The target is a bacterial ferredoxin with this sequence: MIVHYGYLDASGEYFITVDDSKCSVCEEKGCIKACPKSILVERENDYGEKVMVVKDEIRKMLKYVCSECKPSVNRLPLPCVTACPYDAITHSW

The starting design is an 85-residue minibinder: SNLMNLIDPVMMRIADVMNKVGPESIPRMAKAMDDLERARSADEIREIAERHLREHAKEIGSPEVDRAADEAIAEIGRMVEDFLN

Folding the sequences together gives this model.
Amino acid sequence: MIVHYGYLDASGEYFITVDDSKCSVCEEKGCIKACPKSILVERENDYGEKVMVVKDEIRKMLKYVCSECKPSVNRLPLPCVTACPYDAITHSW
Amino acid sequence: SNLMNLIDPVMMRIADVMNKVGPESIPRMAKAMDDLERARSADEIREIAERHLREHAKEIGSPEVDRAADEAIAEIGRMVEDFLN
Repeated sequence: MIVHYGYLDASGEYFITVDDSKCSVCEEKGCIKACPKSILVERENDYGEKVMVVKDEIRKMLKYVCSECKPSVNRLPLPCVTACPYDAITHSW
Repeated sequence: SNLMNLIDPVMMRIADVMNKVGPESIPRMAKAMDDLERARSADEIREIAERHLREHAKEIGSPEVDRAADEAIAEIGRMVEDFLN
């Protein structure tokens, strides 16, 4: 199951996307500790699988929260994406 | 618009302070953004940002957060001055 966390506004699309089928096989979920803003948590989905999700209360603020990882120049690979060995995480921006 | 060029970096700086404390600060971040979107001048943006950062620091009550809020307020003041000049 593919899950999108985030929002659309006049300036763009701001989604973090998780493939639960890839994420659920991961026990460690290093992505959670890799996020410098601590916006990722482990939750059980509707199928009883333990997956990474974006905290509910931050979803409408992703543009601003993730900005440190997304400079306009010399952007490095994202810590949360890099920490995921199963390639389960993508960002729309 | 012209004010959005100031609001975006101001809100990014506010978020950097508030998010470091943890998820309990997220309603304050959302309220700050809501107020900033209604601002009608660069001076009002500065006033809104300072108020929210000081209220956040008062709520947390730690020297580290006080220092972070003061640094952010100073930086935002420079952003506003640069925008006006």

The site on the target combines helical residues (E57, I58, K63, Y64, V65, S67, E68), the strand residue D9 and loop residues (A10, S11, P36 to I39, M61), offering nonpolar surface alongside charges of both signs. The starting binder cannot be placed on the target with confidence.

Every structure, gain, loss and neutral result described here is a computational estimate, not a measurement. Each trial alters the best design so far, called the incumbent, and is compared with it. Changes carry forward only when they produce a new incumbent.

Trial 1 makes M33F in the binder's second helix and ranks about the same, so methionine stays. Neither the flexible side chain nor the aromatic ring yields a reliable model of the complex, leaving no contacts to compare.

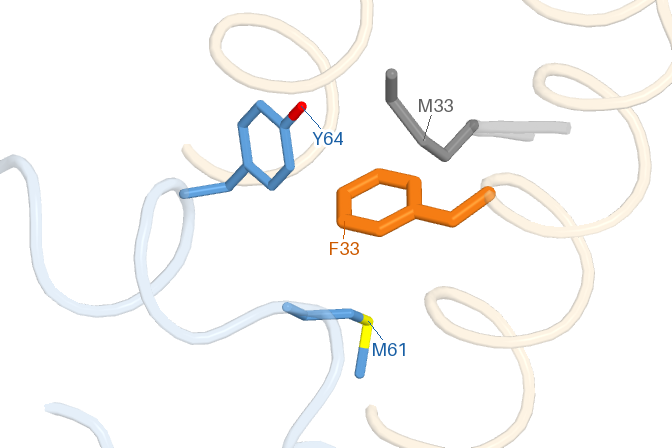
M33F with target M61 and Y64; in the close-ups, the old side chain is gray, the new one orange and the target's residues blue. Only one of the repeated predictions is pictured each time, with dashes for its possible hydrogen bonds; the text counts only contacts that most of the models share.

Trial 2, A30M in the same helix, brings a large predicted gain and becomes the incumbent. The binder now has a well-defined placement, with M30 resting against target E57 and M61. Methionine probably reaches nonpolar surface, including the carbon stem of the glutamate, that alanine is too short to cover.

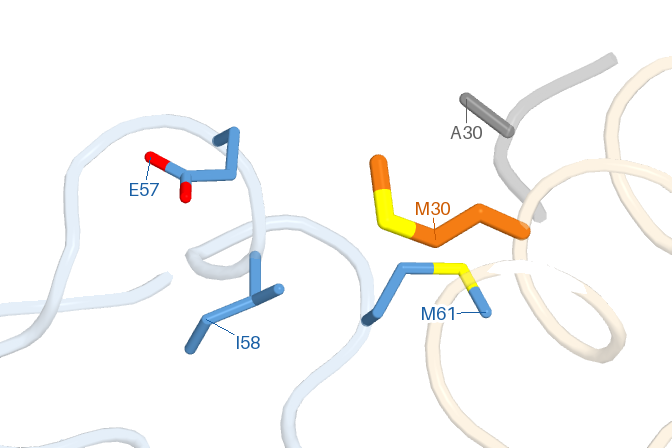
A30M with target E57, I58 and M61.

In trial 3, M33V ranks worse. Binder M33 lies against target M61 and Y64, whereas valine reaches only Y64, and binder M29 also loses its contact with target V65. The shorter, branched side chain appears unable to span this patch.

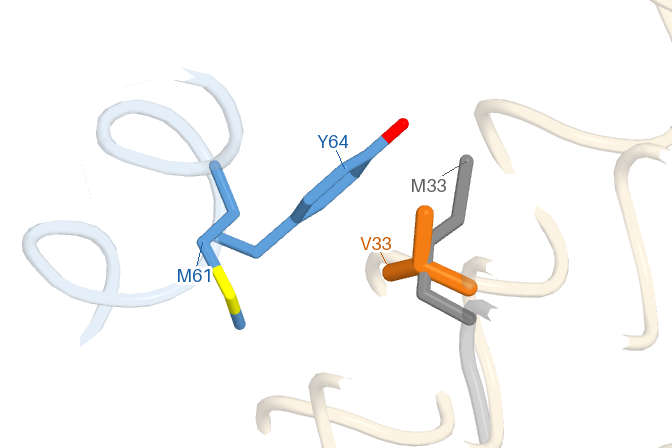
M33V with target M61 and Y64.

Trial 4 puts P23L at the start of helix 2 and is computed to be unfavorable. Proline fits against target K37 and S38, while leucine only grazes S38. Proline often suits the first turn of a helix, so both packing and local shape may suffer.

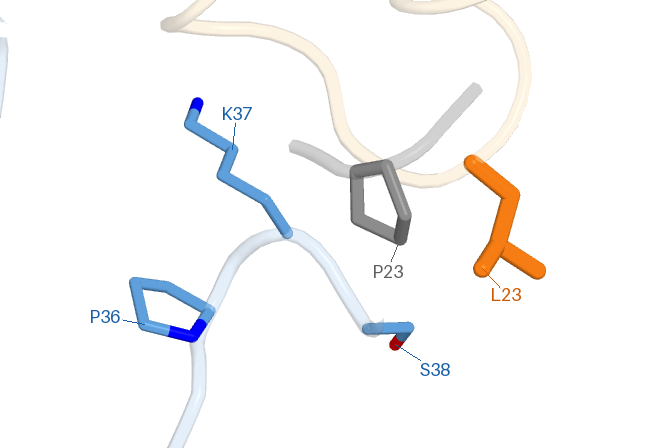
P23L with target P36, K37 and S38.

Trial 5, N19Q in helix 1, gives a large predicted loss. Binder N19 forms hydrogen bonds with target K37, S67 and the backbone of Y64, and lies against K37 and E68. With glutamine, the binder's placement becomes uncertain. The amide is the same, but one extra methylene probably pushes it out of register with its partners.

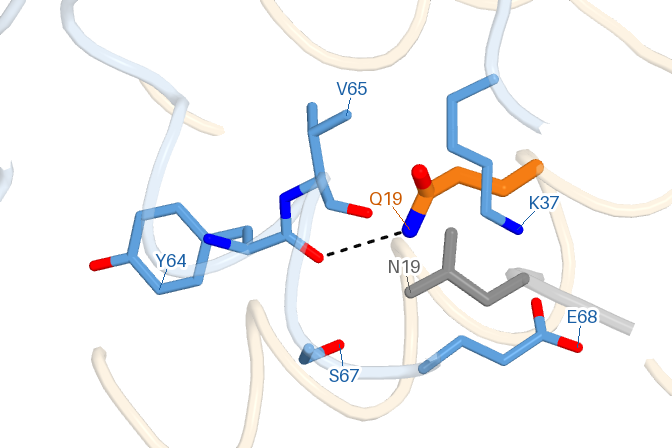
N19Q with target K37, Y64, S67 and E68.

Trial 6 introduces I26V in helix 2, which ranks better and is kept. Isoleucine only brushes target K37, I39, I58 and V65; valine settles against K37, although binder M29 loses contact with target Y64. Removing one carbon may let the helix sit more comfortably beside the target loop.

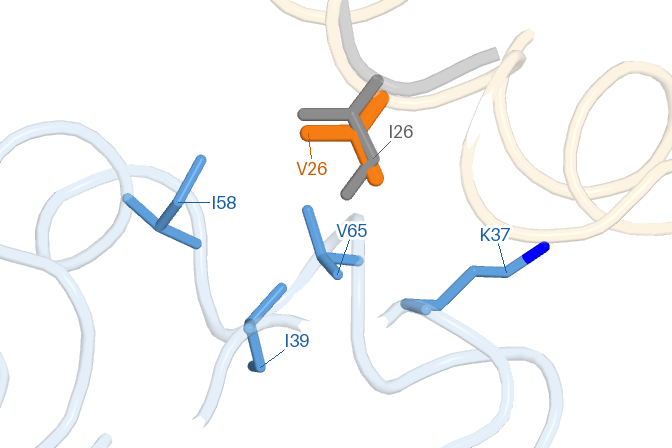
I26V with target K37, I39, I58 and V65.

Trial 7 pairs D8R in helix 1 with H56F in helix 3 for a predicted gain, and both enter the incumbent. Binder D8 has a salt bridge to target K63 and a hydrogen bond to Y64; arginine trades these for a salt bridge to target D9. Elsewhere, binder M30 loses contact with target M61, and binder M33 with target Y64. Position 56 has no consistent contact before or after. The new charge pair is thus a plausible cause, but an indirect contribution from H56F cannot be excluded.

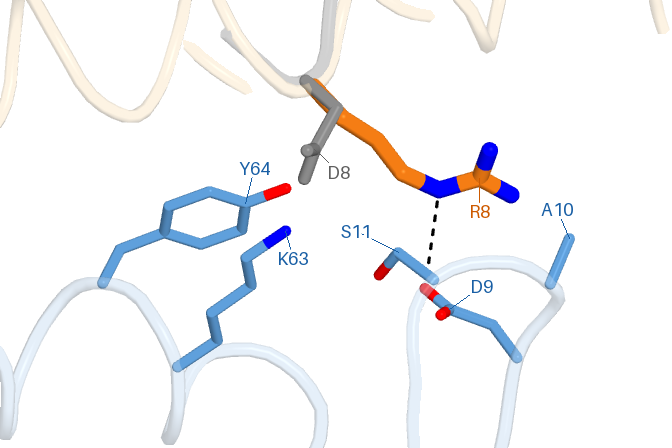
D8R with target D9, K63 and Y64.

Trial 8 combines V21A in helix 1 with M29L in helix 2. The pair is computed to be favorable and carries forward. Leucine preserves methionine's packing against target V65, while position 21 gives up a backbone hydrogen bond to target K37. These contacts do not explain the gain. Alanine and leucine both suit helices, but neither change can be credited alone.

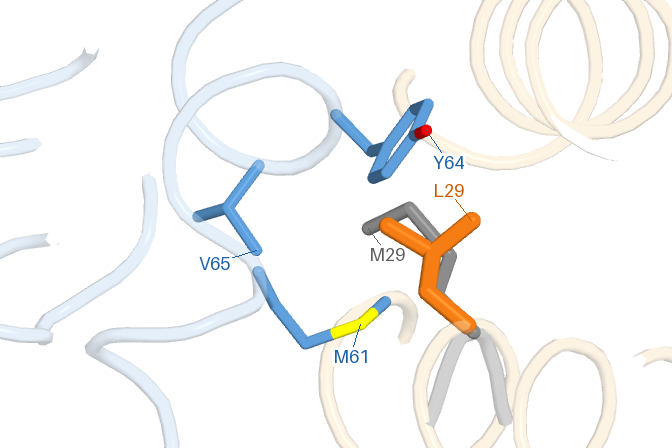
M29L with target M61, Y64 and V65.

In trial 9, G22D in the loop between the first two helices and S25Y in helix 2 together rank far worse. Binder G22 lightly touches target P36 and K37, and binder S25 skims K37; the variant has no dependable docking arrangement. Larger side chains may crowd this corner, or the turn may need glycine's flexibility.

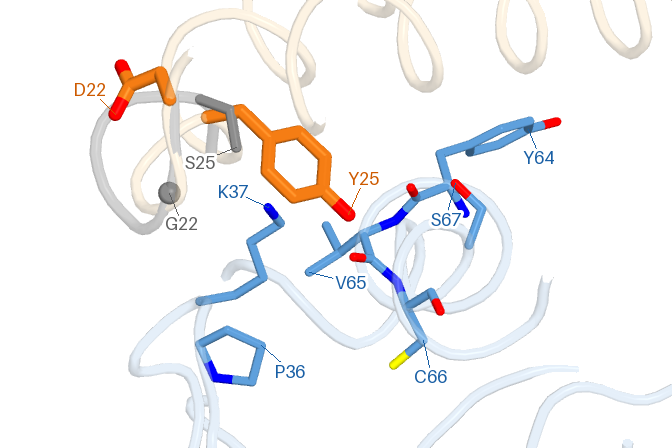
G22D and S25Y laid onto the earlier design's pose, with target P36, K37 and Y64 to S67.

Trial 10, P23D, yields a predicted loss. Aspartate stays against target K37, replaces packing on S38 with a hydrogen bond, and adds a backbone hydrogen bond to P36. The backbone of binder G22 also gains one to target K37. The added bonds evidently do not compensate, perhaps because proline's rigidity is lost.

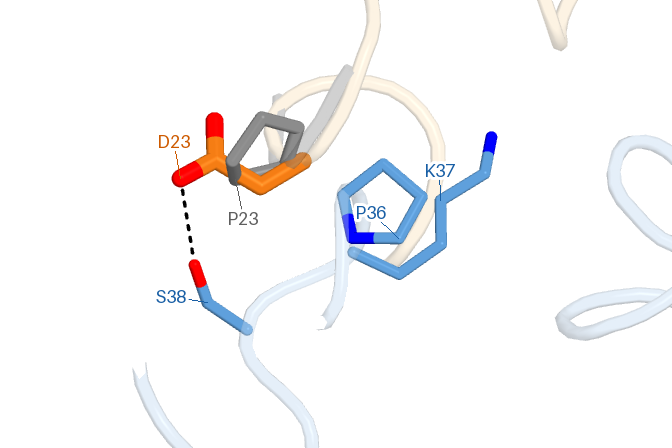
P23D with target P36, K37 and S38.

Trial 11 makes A15G in helix 1 and is computed to be strongly unfavorable. The alanine methyl group rests on target Y64, and without it the complex is no longer modelled with confidence. Glycine probably both leaves a gap and loosens the helix.

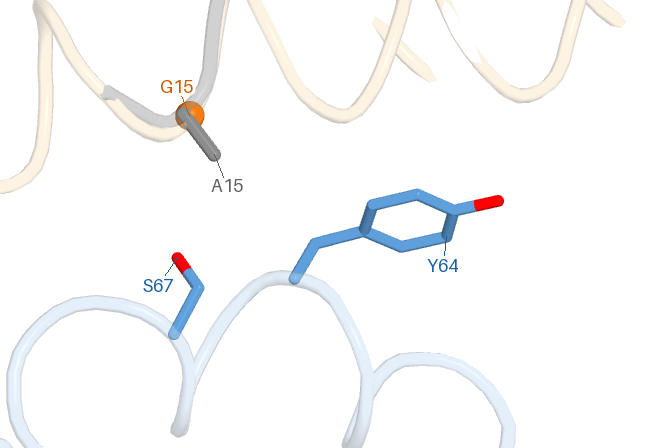
A15G laid onto the earlier design's pose, with target Y64 and S67.

Trial 12 joins M12E and N19D, both in helix 1, and the predicted loss is large. In the incumbent, M12 lies across target K63, Y64 and S67, and binder N19 maintains its hydrogen bonds. The variant cannot be placed reliably. Glutamate brings charge to a packing position, while aspartate removes a side-chain hydrogen bond donor and adds negative charge near target E68. Either or both could be responsible.

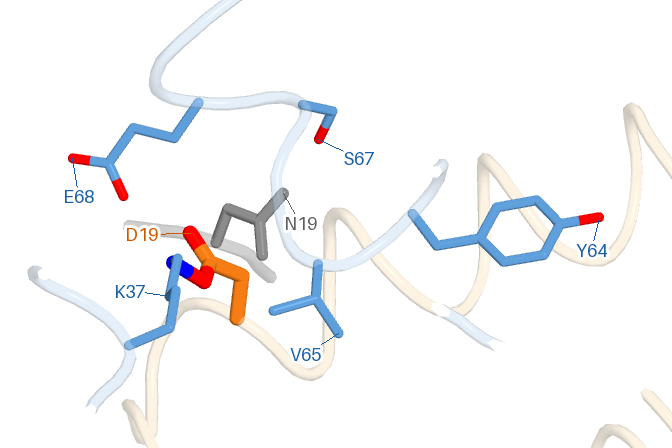
N19D with target K37, Y64, S67 and E68.

In trial 13, A15R ranks far worse. Alanine's contact with target Y64 gives way to an uncertain placement of the whole binder. Arginine is probably too bulky here. Taken with the glycine result, this suggests a space suited to about one methyl group.

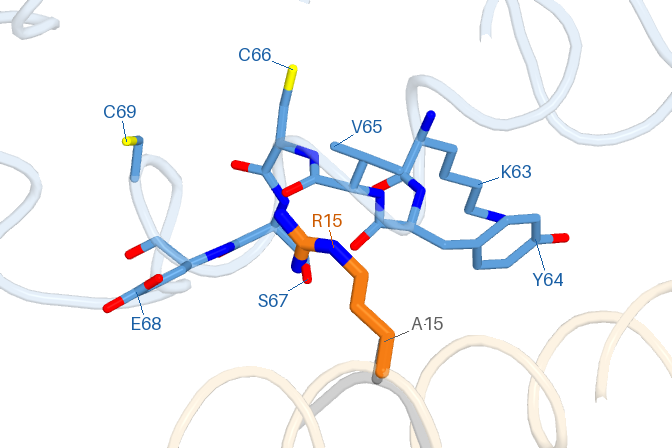
A15R laid onto the earlier design's pose, with target K63 to C69.

Trial 14 restores two starting residues through R8D and M30A, producing a large predicted loss. Position 8 leaves target D9 and returns to K63 and Y64, and position 30 touches target M61 instead of E57. Binder N19 also loses its hydrogen bond to the target Y64 backbone, and binder L29 its packing against target V65. The interface seems to shift as a whole, though the share due to each change is unknown.

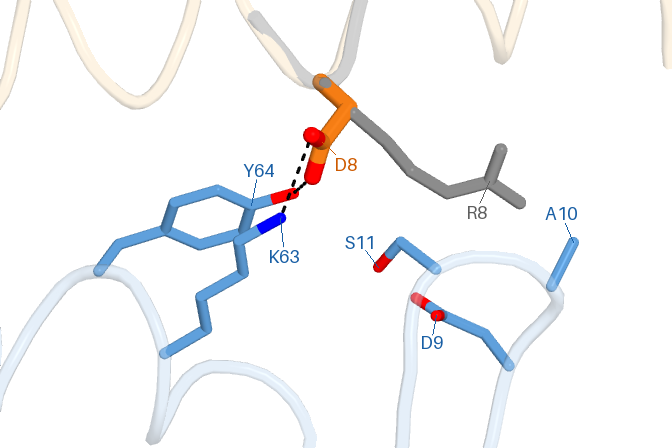
R8D with target D9, K63 and Y64.

Trial 15, P23Y, is computed to be unfavorable. Like proline, tyrosine lies against target K37 and S38, and it adds a backbone hydrogen bond to P36, while binder G22 gains one to target K37. The contacts alone do not account for the loss. Since nonpolar, acidic and aromatic replacements all rank worse, proline's constraint on the backbone is the likeliest common explanation.

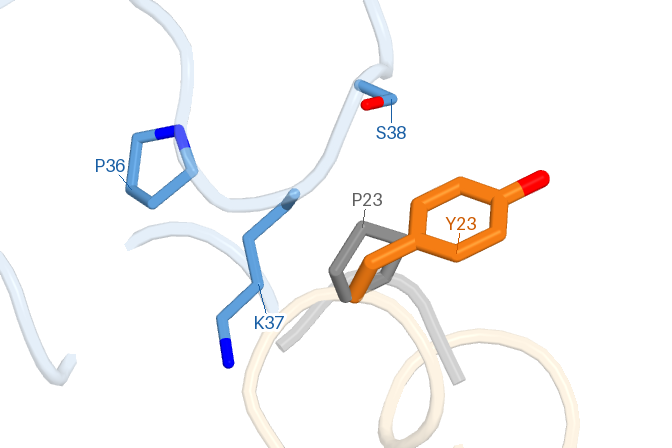
P23Y with target P36, K37 and S38.

Trial 16 makes R8L and ranks far worse. Leucine cannot form arginine's salt bridge to target D9, and no convincing complex emerges. Both arginine and aspartate find a charged partner from this position, which suggests that its surroundings suit a purely nonpolar side chain poorly.

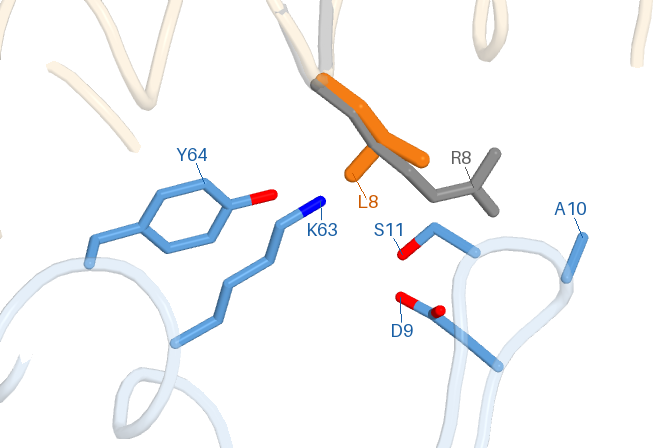
R8L laid onto the earlier design's pose, with target D9, K63 and Y64.

The best design overall is the incumbent from trial 8, which carries D8R, V21A, I26V, M29L, A30M and H56F. It ranks far better than the start and has a confidently predicted interface. Its sequence is: SNLMNLIRPVMMRIADVMNKAGPESVPRLMKAMDDLERARSADEIREIAERHLREFAKEIGSPEVDRAADEAIAEIGRMVEDFLN

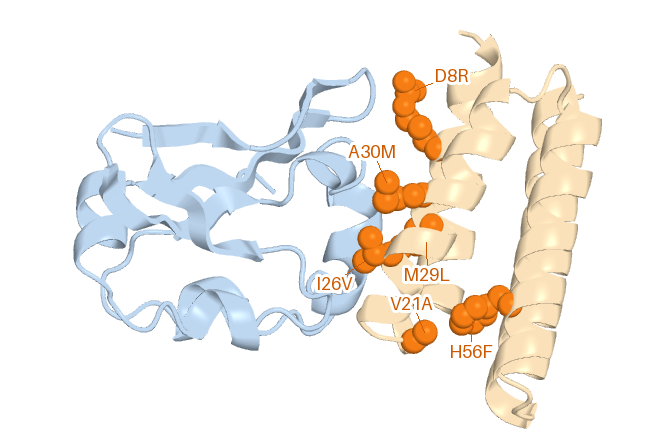
The final complex, with the target pale blue, the binder pale orange and side chains that differ from the start as orange spheres.

Against this target, the predictions favor two helices that present a closely fitted, mostly nonpolar face. On helix 1, binder M11, M12 and A15 gather around target Y64, with alanine preferred at 15. On helix 2, binder V26 meets target K37 and V65, and binder L29 also meets V65. Long methionines suit position 30, against target E57, and position 33, which in the final model spans target M61 and Y64. Proline is favored at 23, beside target K37 and S38. The preferred polar anchors are asparagine at 19, hydrogen bonded to target K37, Y64 and S67, and arginine at 8, paired with target D9.

The predictions disfavor glycine or arginine at binder position 15, a longer amide at 19, leucine at 8, shorter side chains at 30 or 33, and replacing P23, even when that adds hydrogen bonds. Acidic residues at 12 and 19, and larger residues at 22 and 25, are also disfavored, although these are tested only as pairs.